The target is the tRNA-splicing ligase RtcB, possibly just one domain of it.

Target sequence: MQNENIPKDIKKINEVTWEIPTSYKEGMNVPARIIATEKLLNQMDKGVFDQVTNVACLPGIVRHAYCMPDGH

Starting nanobody (VHH), numbered sequentially along the chain: QVQLQESGGGLVQAGGSLRLSCAASGSTVSDGMYGWYRQAPGKEREFVAAIIIGGFTVYADSVKGRFTISRDNAKNTVYLQMNSLKPEDTAVYYCAVWDDSLKRFAYWGQGTQVTVSS

A model of the two together, with the target as the first chain:
């Protein structure tokens, strides 16, 4: 990966799906999944990874937190 | 102070659509993380969707592909477009804004009722 903001333990599920494991951040209740091409993933700001994993820490979230680009 | 006003709830048949609105004051929707929660009678409050920085959106599994969160910065309003509604989507829907120092959604609207009939 060319983007140092990308979590080092991220797993490629398929060509457009990436998973951040719960071990990434203390308090994560579910993994976070990012729907993005590798090109888009390499352009993401650190804040995006911080905020989706904050959502994964929320009480009452189940299975996954899915992060998607808006409308495109 | 931060005030959030939800609107757009109502009664709809299964398979139908509704669009919820959350008008914000005292907080700028372009600058913050906003989310939608729902609570059915006798159940715990459940995360539905959030809009975060960079134009990215986050969804719970149960609504992924059916609901879309968006915002209109000029109107300082956040929306939840709900399609393919099911009776299990019946709940009071709340808009909330994230407080980064508290690490939680700290400011809430009064809620709007959505009822999906079969």
């Amino acid at each position: 990966m060319q983007n140092e903001n990308i979590p080092k333990d991220i797993k490629k599920i398929n060509e457009v799906t990436w998973e951040i494991p719960t071990s990434y951040k203390e308090g994560m209740n579910v993994p976070a999944r990012i729907i993005a091409t590798e090109k888009l993933l390499n352009q993401m700001d650190k804040g995006v990874f911080d905020q989706v994993t904050n959502v994964a820490c929320l009480p009452g979230i189940v299975r996954h937190a899915y992060c998607m680009p808006d409308g495109h | 102070q931060v005030q959030l006003q939800e609107s757009g709830g109502g009664l709809v048949q299964a398979g139908g659509s509704l669009r919820l609105s959350c008008a914000a004051s005292g907080s700028t929707v372009s600058d913050g993380m906003y989310g939608w929660y729902r609570q059915a009678p006798g159940k715990e409050r459940e995360f539905v969707a959030a809009i975060i920085i960079g134009g990215f959106t986050v969804y719970a599994d149960s609504v992924k592909g059916r609901f879309t969160i968006s915002r209109d910065n000029a109107k300082n309003t956040v929306y939840l477009q709900m399609n393919s509604l099911k009776p299990e989507d019946t709940a009071v829907y709340y808009c909330a804004v994230w407080d980064d120092s508290l690490k939680r959604f700290a400011y809430w609207g009064q809620g709007t009722q959505v009822t999906v009939s079969s």

Every structure and binding outcome here is computed, and nothing has been measured.

## Trial 1: M33E, W98Y

With M33E in CDR1 and W98Y in CDR3, computed binding goes down sharply. Binder M33 rests against target helix residues Q51 and V55, and binder W98 against target N54. The variant cannot be placed reliably. A charge beside valine may be costly, but the swaps are not separated.

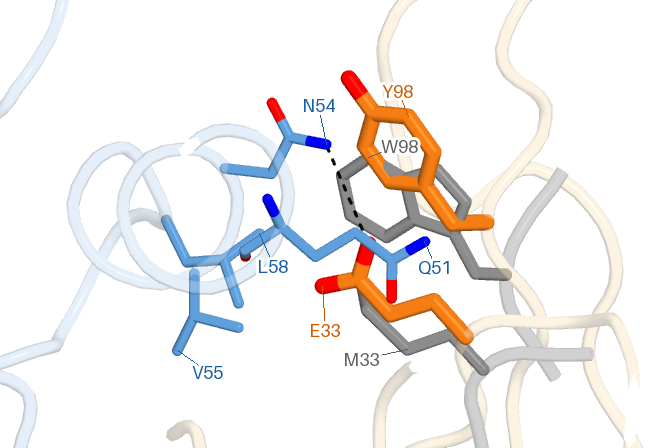
M33E and W98Y near target Q51, N54, V55 and L58, with old side chains gray, new ones orange and target residues blue. The close-ups each come from a single predicted structure, whose polar contacts are dashed; the text goes by what most predictions agree on, which may be fewer bonds.

## Trial 2: F105M

The CDR3 swap F105M is superior by the score and gives the new working design. Both side chains contact target loop residue L58, which flexible methionine may fit more easily. Binder M33 shifts from target Q51 toward N54 and L58, and binder D31 gains a backbone hydrogen bond to target Q51.

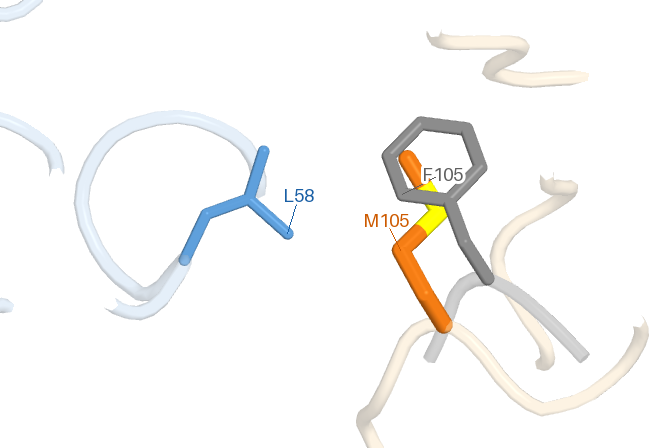
F105M beside target L58.

## Trial 3: G54S, G55K

Computed binding goes up with G54S and G55K in CDR2, and both are carried forward. Binder G54 has no stable contact, whereas serine hydrogen-bonds to target D45. K55 keeps glycine's backbone bond to target D70, and its charge may suit these acidic loops. Binder F47 also gains a backbone bond to target G60, while the new M33 and D31 contacts fade. Neither swap can be credited alone.

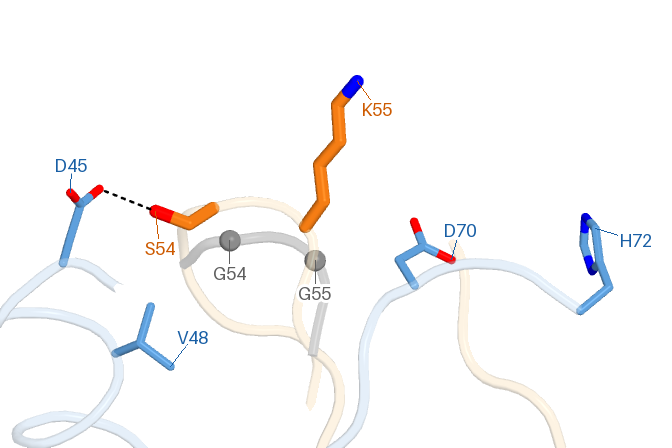
G54S and G55K with target D45, V48, D70 and H72.

## Trial 4: F56L, T57I

Pairing F56L with T57I in CDR2 is far inferior by the score. In the working design, binder F56 lies among target L40, M44, V48, C67, M68 and P69, and binder T57 hydrogen-bonds to the target M68 backbone. No dependable complex emerges for the variant, perhaps because leucine fills less space and isoleucine lacks threonine's hydroxyl.

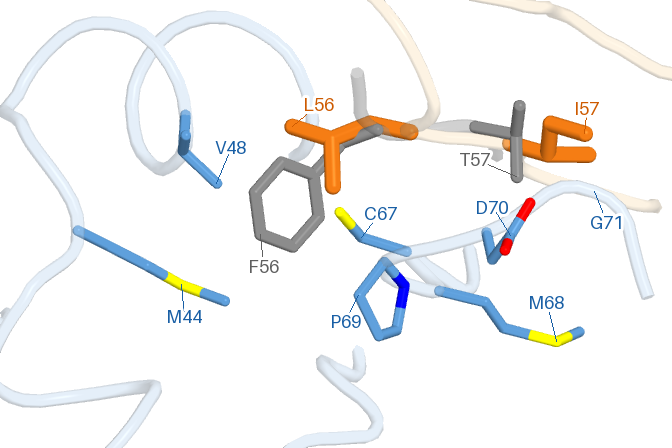
F56L and T57I with target M44, V48 and C67 through G71.

## Trial 5: F56Y, V58G

F56Y and V58G send computed binding steeply down. Binder V58 contacts target V52 and V55 on the helix and A65 and C67 on the strand. Glycine removes that bridge, while tyrosine brings a hydroxyl into F56's nonpolar surroundings. Either could be responsible, and the variant's placement is too uncertain to tell.

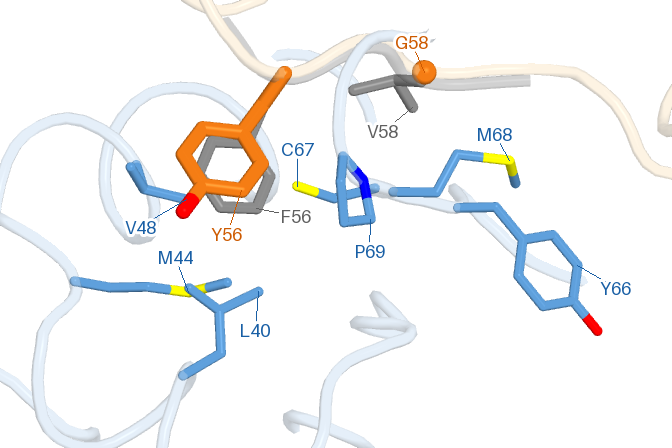
F56Y and V58G with target L40, M44, V48 and Y66 through P69.

## Trial 6: M33I, K55N

The variant with M33I and K55N is inferior by the score. Binder I33 contacts target Q51 and N54 instead of V55, and binder N55 retains the backbone bond to target D70. The bonds from binder S54 to target D45 and binder F47 to target G60 disappear. Branching at 33 or the lost charge at 55 may unsettle the fit.

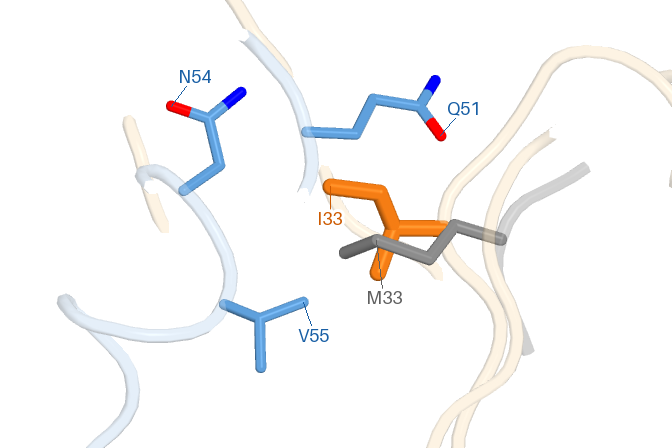
M33I beside target Q51, N54 and V55.

## Trial 7: T57Q, W98Y

With T57Q and W98Y, computed binding goes up substantially, and both join the working design. Binder Q57 keeps the backbone pairing with target M68 but loses threonine's additional bond there and its contact with target D70. Binder Y98 meets target N54 and L58, as tryptophan does. These contacts do not explain the gain. Since tyrosine is tolerated here, M33E becomes the likelier cause of trial 1's drop.

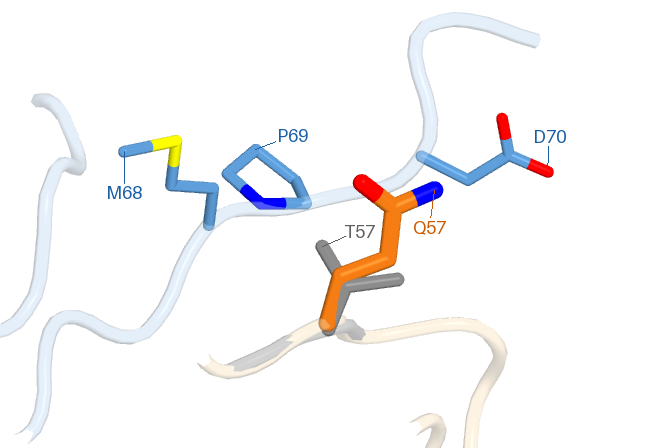
T57Q beside target M68, P69 and D70.

## Trial 8: Y59R, D100E

Y59R in CDR2 and D100E in CDR3 are together far inferior by the score. Binder R59 preserves tyrosine's backbone bond to target Y66 and contact with M68, and binder position 100 stays peripheral. Binder K64 loses target M68. Arginine may sit poorly beside that methionine and lysine, though so small a contact change leaves the drop largely unexplained.

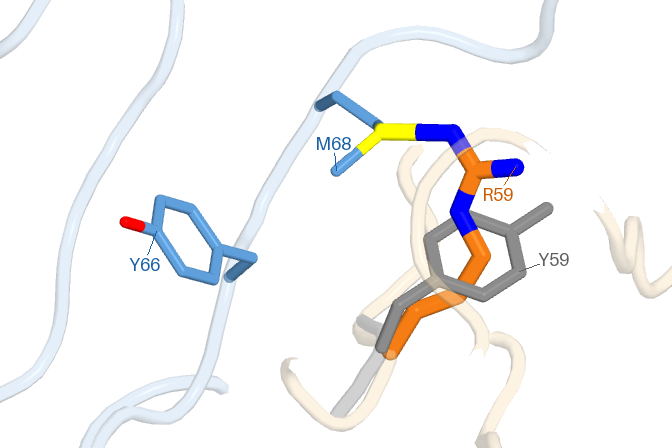
Y59R beside target Y66 and M68.

## Trial 9: S54T

Computed binding goes down with S54T. Serine's hydrogen bond to target D45 is lost, threonine only grazes target V48, and binder I53 loses V48 too. The added methyl group probably keeps the hydroxyl from lining up with the aspartate.

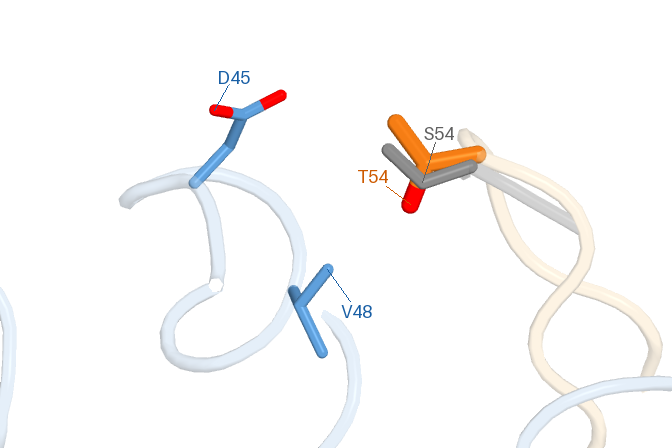
S54T with target D45 and V48.

## Trial 10: I52Y

The CDR2 swap I52Y brings computed binding down heavily. Binder I52 sits against target helix residues Q51 and V52, and with tyrosine the model finds no convincing arrangement. The ring is probably too bulky for this space.

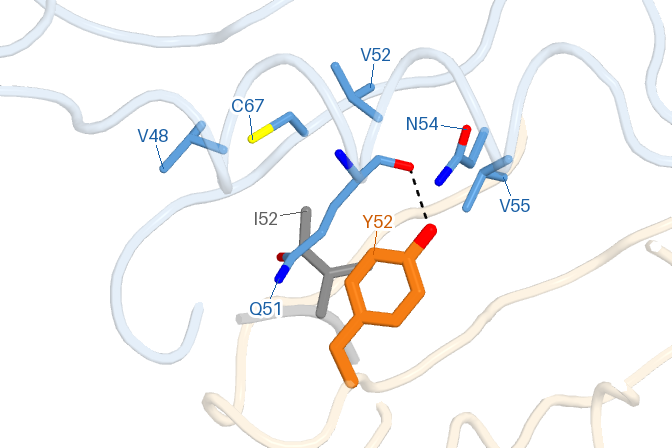
I52Y with target V48, Q51, V52, N54, V55 and C67.

## Trial 11: I52M, I53L

By the score, I52M with I53L is inferior. Binder M52 keeps target Q51 and V52. Binder I53 lies along target G47, V48 and Q51, with a backbone bond to Q51, but leucine merely brushes Q51. The binder's bonds to target D45 and D70 also go. Side-chain shape seems to matter, although the swaps are not tested apart.

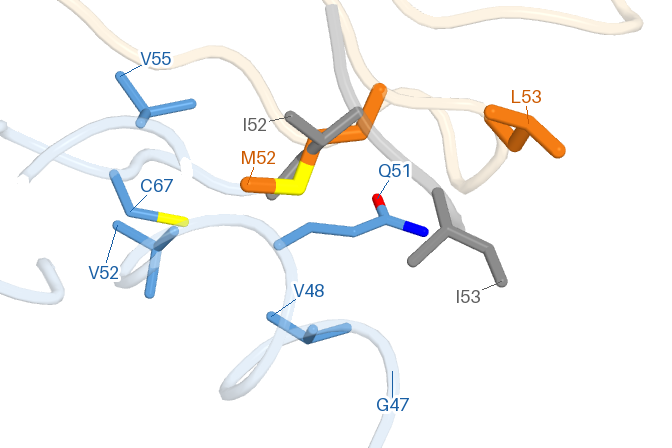
I52M and I53L with target G47, V48, Q51, V52, V55 and C67.

## Trial 12: Q57M, Y59H

Computed binding goes far down with Q57M and Y59H. Both binder positions keep their backbone bonds to the target strand. M57 adds contacts with target M68 and D70, while H59 loses tyrosine's contact with M68. The smaller, more polar ring may cover that methionine poorly, but Q57M could also contribute.

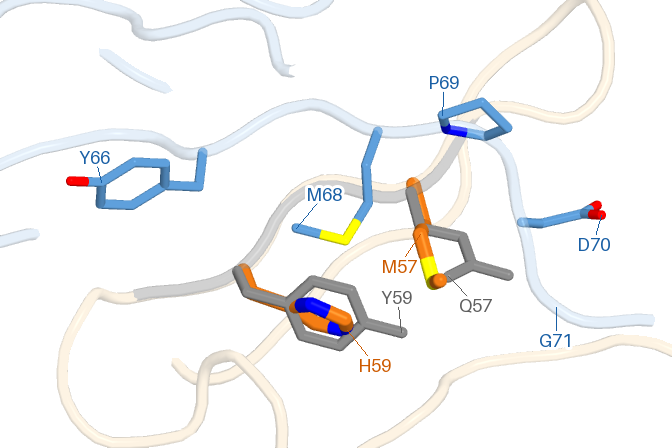
Q57M and Y59H with target Y66 and M68 through G71.

## Trial 13: F56P

F56P is inferior by a wide margin in the score. Proline retains target V48 and P69 but gives up M44, C67 and M68, and binder I53 comes off the target helix. Proline probably both underfills the site and distorts CDR2.

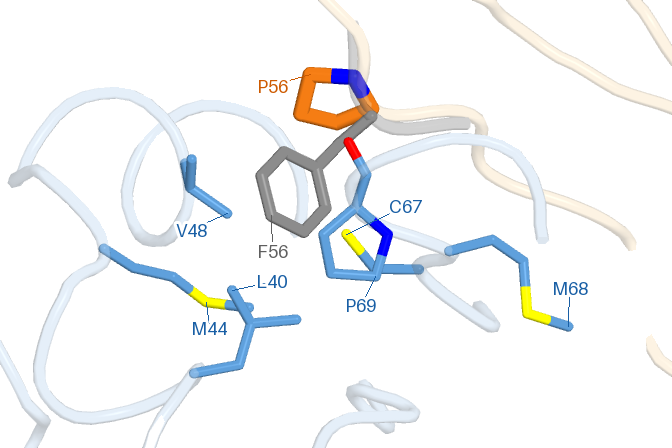
F56P among target L40, M44, V48, C67, M68 and P69.

## Trial 14: F56E, D100Q

Combining F56E and D100Q drives computed binding down strongly. Binder E56 loses target M44 and M68, while Q100, like aspartate, only skims target N54. Binder I53 loses target G47 and V48, and binder S54 its bond to target D45. A carboxylate in a nonpolar site is the likelier cause.

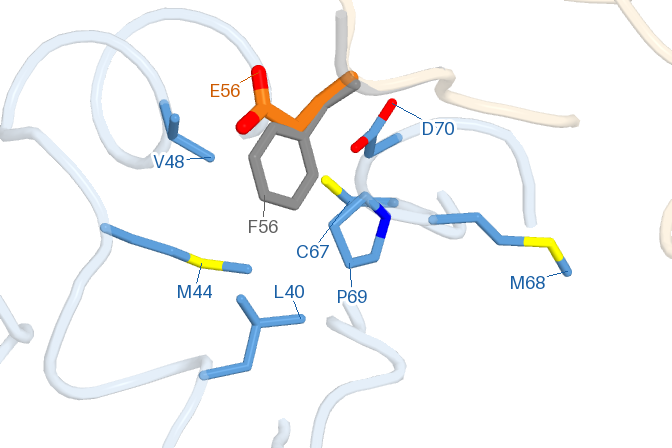
F56E with target L40, M44, V48 and C67 through D70.

## Trial 15: I53Y, K103E

The pair I53Y and K103E is much inferior by the score, and the variant's position on the target is unresolved. Tyrosine may crowd the helix at target G47, V48 and Q51. Binder K103, in CDR3, makes only glancing contact with target N54 and L58, but its charge reversal cannot be excluded.

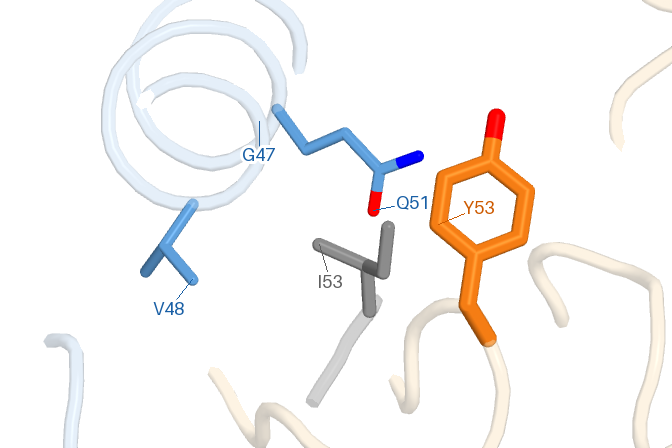
I53Y, laid onto the earlier design's pose, with target G47, V48 and Q51.

## Trial 16: F56L

With F56L alone, computed binding goes down. Leucine keeps target V48, C67 and P69 but misses M44 and M68, and binder S54 loses its bond to target D45. Nonpolar character apparently needs the ring's reach as well. The larger drop in trial 4 suggests T57I added harm, although that background differed.

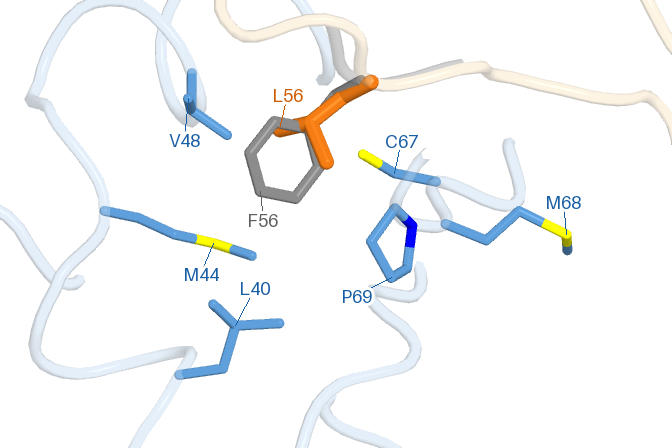
F56L among target L40, M44, V48, C67, M68 and P69.

## Trial 17: Y59L, D100I

Y59L and D100I leave computed binding about level, so the working design stays. Binder L59 keeps the backbone bond to target Y66 and the contact with M68, while I100 makes no lasting contact. Binder Q57 gains target M68 and a bond to the P69 backbone. Position 59 may need a nonpolar surface more than a ring.

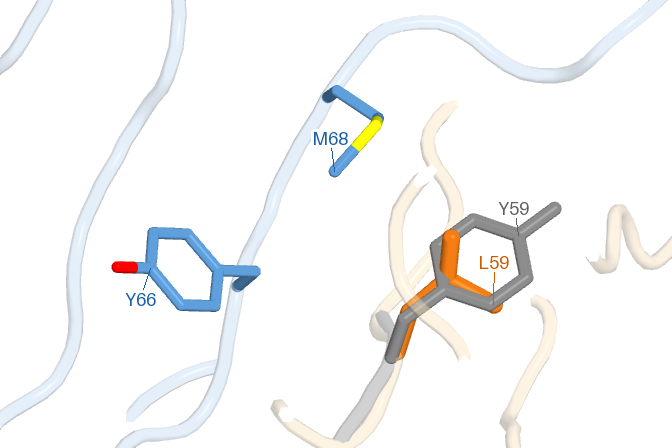
Y59L beside target Y66 and M68.

## Trial 18: I52W

By the score, I52W is far inferior. Tryptophan hydrogen-bonds to target Q51 but loses V52, and binder I53 loses target G47, V48 and its backbone bond to Q51. As with tyrosine, bulk probably pushes CDR2 off the helix.

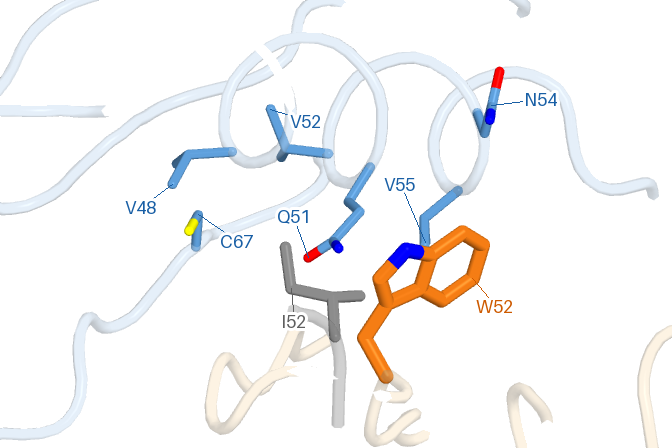
I52W with target V48, Q51, V52, N54, V55 and C67.

## What the predictions favor

The best design comes from trial 7 and carries G54S, G55K, T57Q, W98Y and F105M. It is far superior to the start by the score, and its interface is predicted with confidence.

Final sequence: QVQLQESGGGLVQAGGSLRLSCAASGSTVSDGMYGWYRQAPGKEREFVAAIIISKFQVYADSVKGRFTISRDNAKNTVYLQMNSLKPEDTAVYYCAVYDDSLKRMAYWGQGTQVTVSS

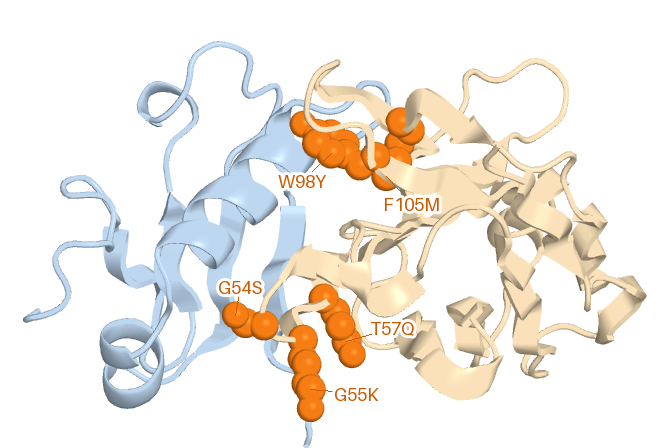
The final complex, with the target pale blue, the binder pale orange and side chains that differ from the start as orange spheres.

CDR2 carries much of the modelled interface. The backbone of binder positions 55, 57 and 59 pairs with target D70, M68 and Y66. The predictions favor phenylalanine at binder 56, isoleucines at 52 and 53 against the target helix, and serine at 54 for target D45. They also support keeping binder V58 between helix and strand, and tyrosine or possibly leucine at 59 over target M68. Binder K55, Q57 and Y98 are favored, though each arrives with a partner swap.

Around this core, binder M33 meets target V55, and binder F47, Y98 and M105 gather around target L58. Framework residue D61, never varied, forms a salt bridge with target R63.

The predictions argue against large rings at binder 52, threonine at 54, and smaller side chains at 56. Paired swaps also caution against charge at 33, 56 or 59, histidine at 59, leucine or tyrosine at 53, and glycine at 58.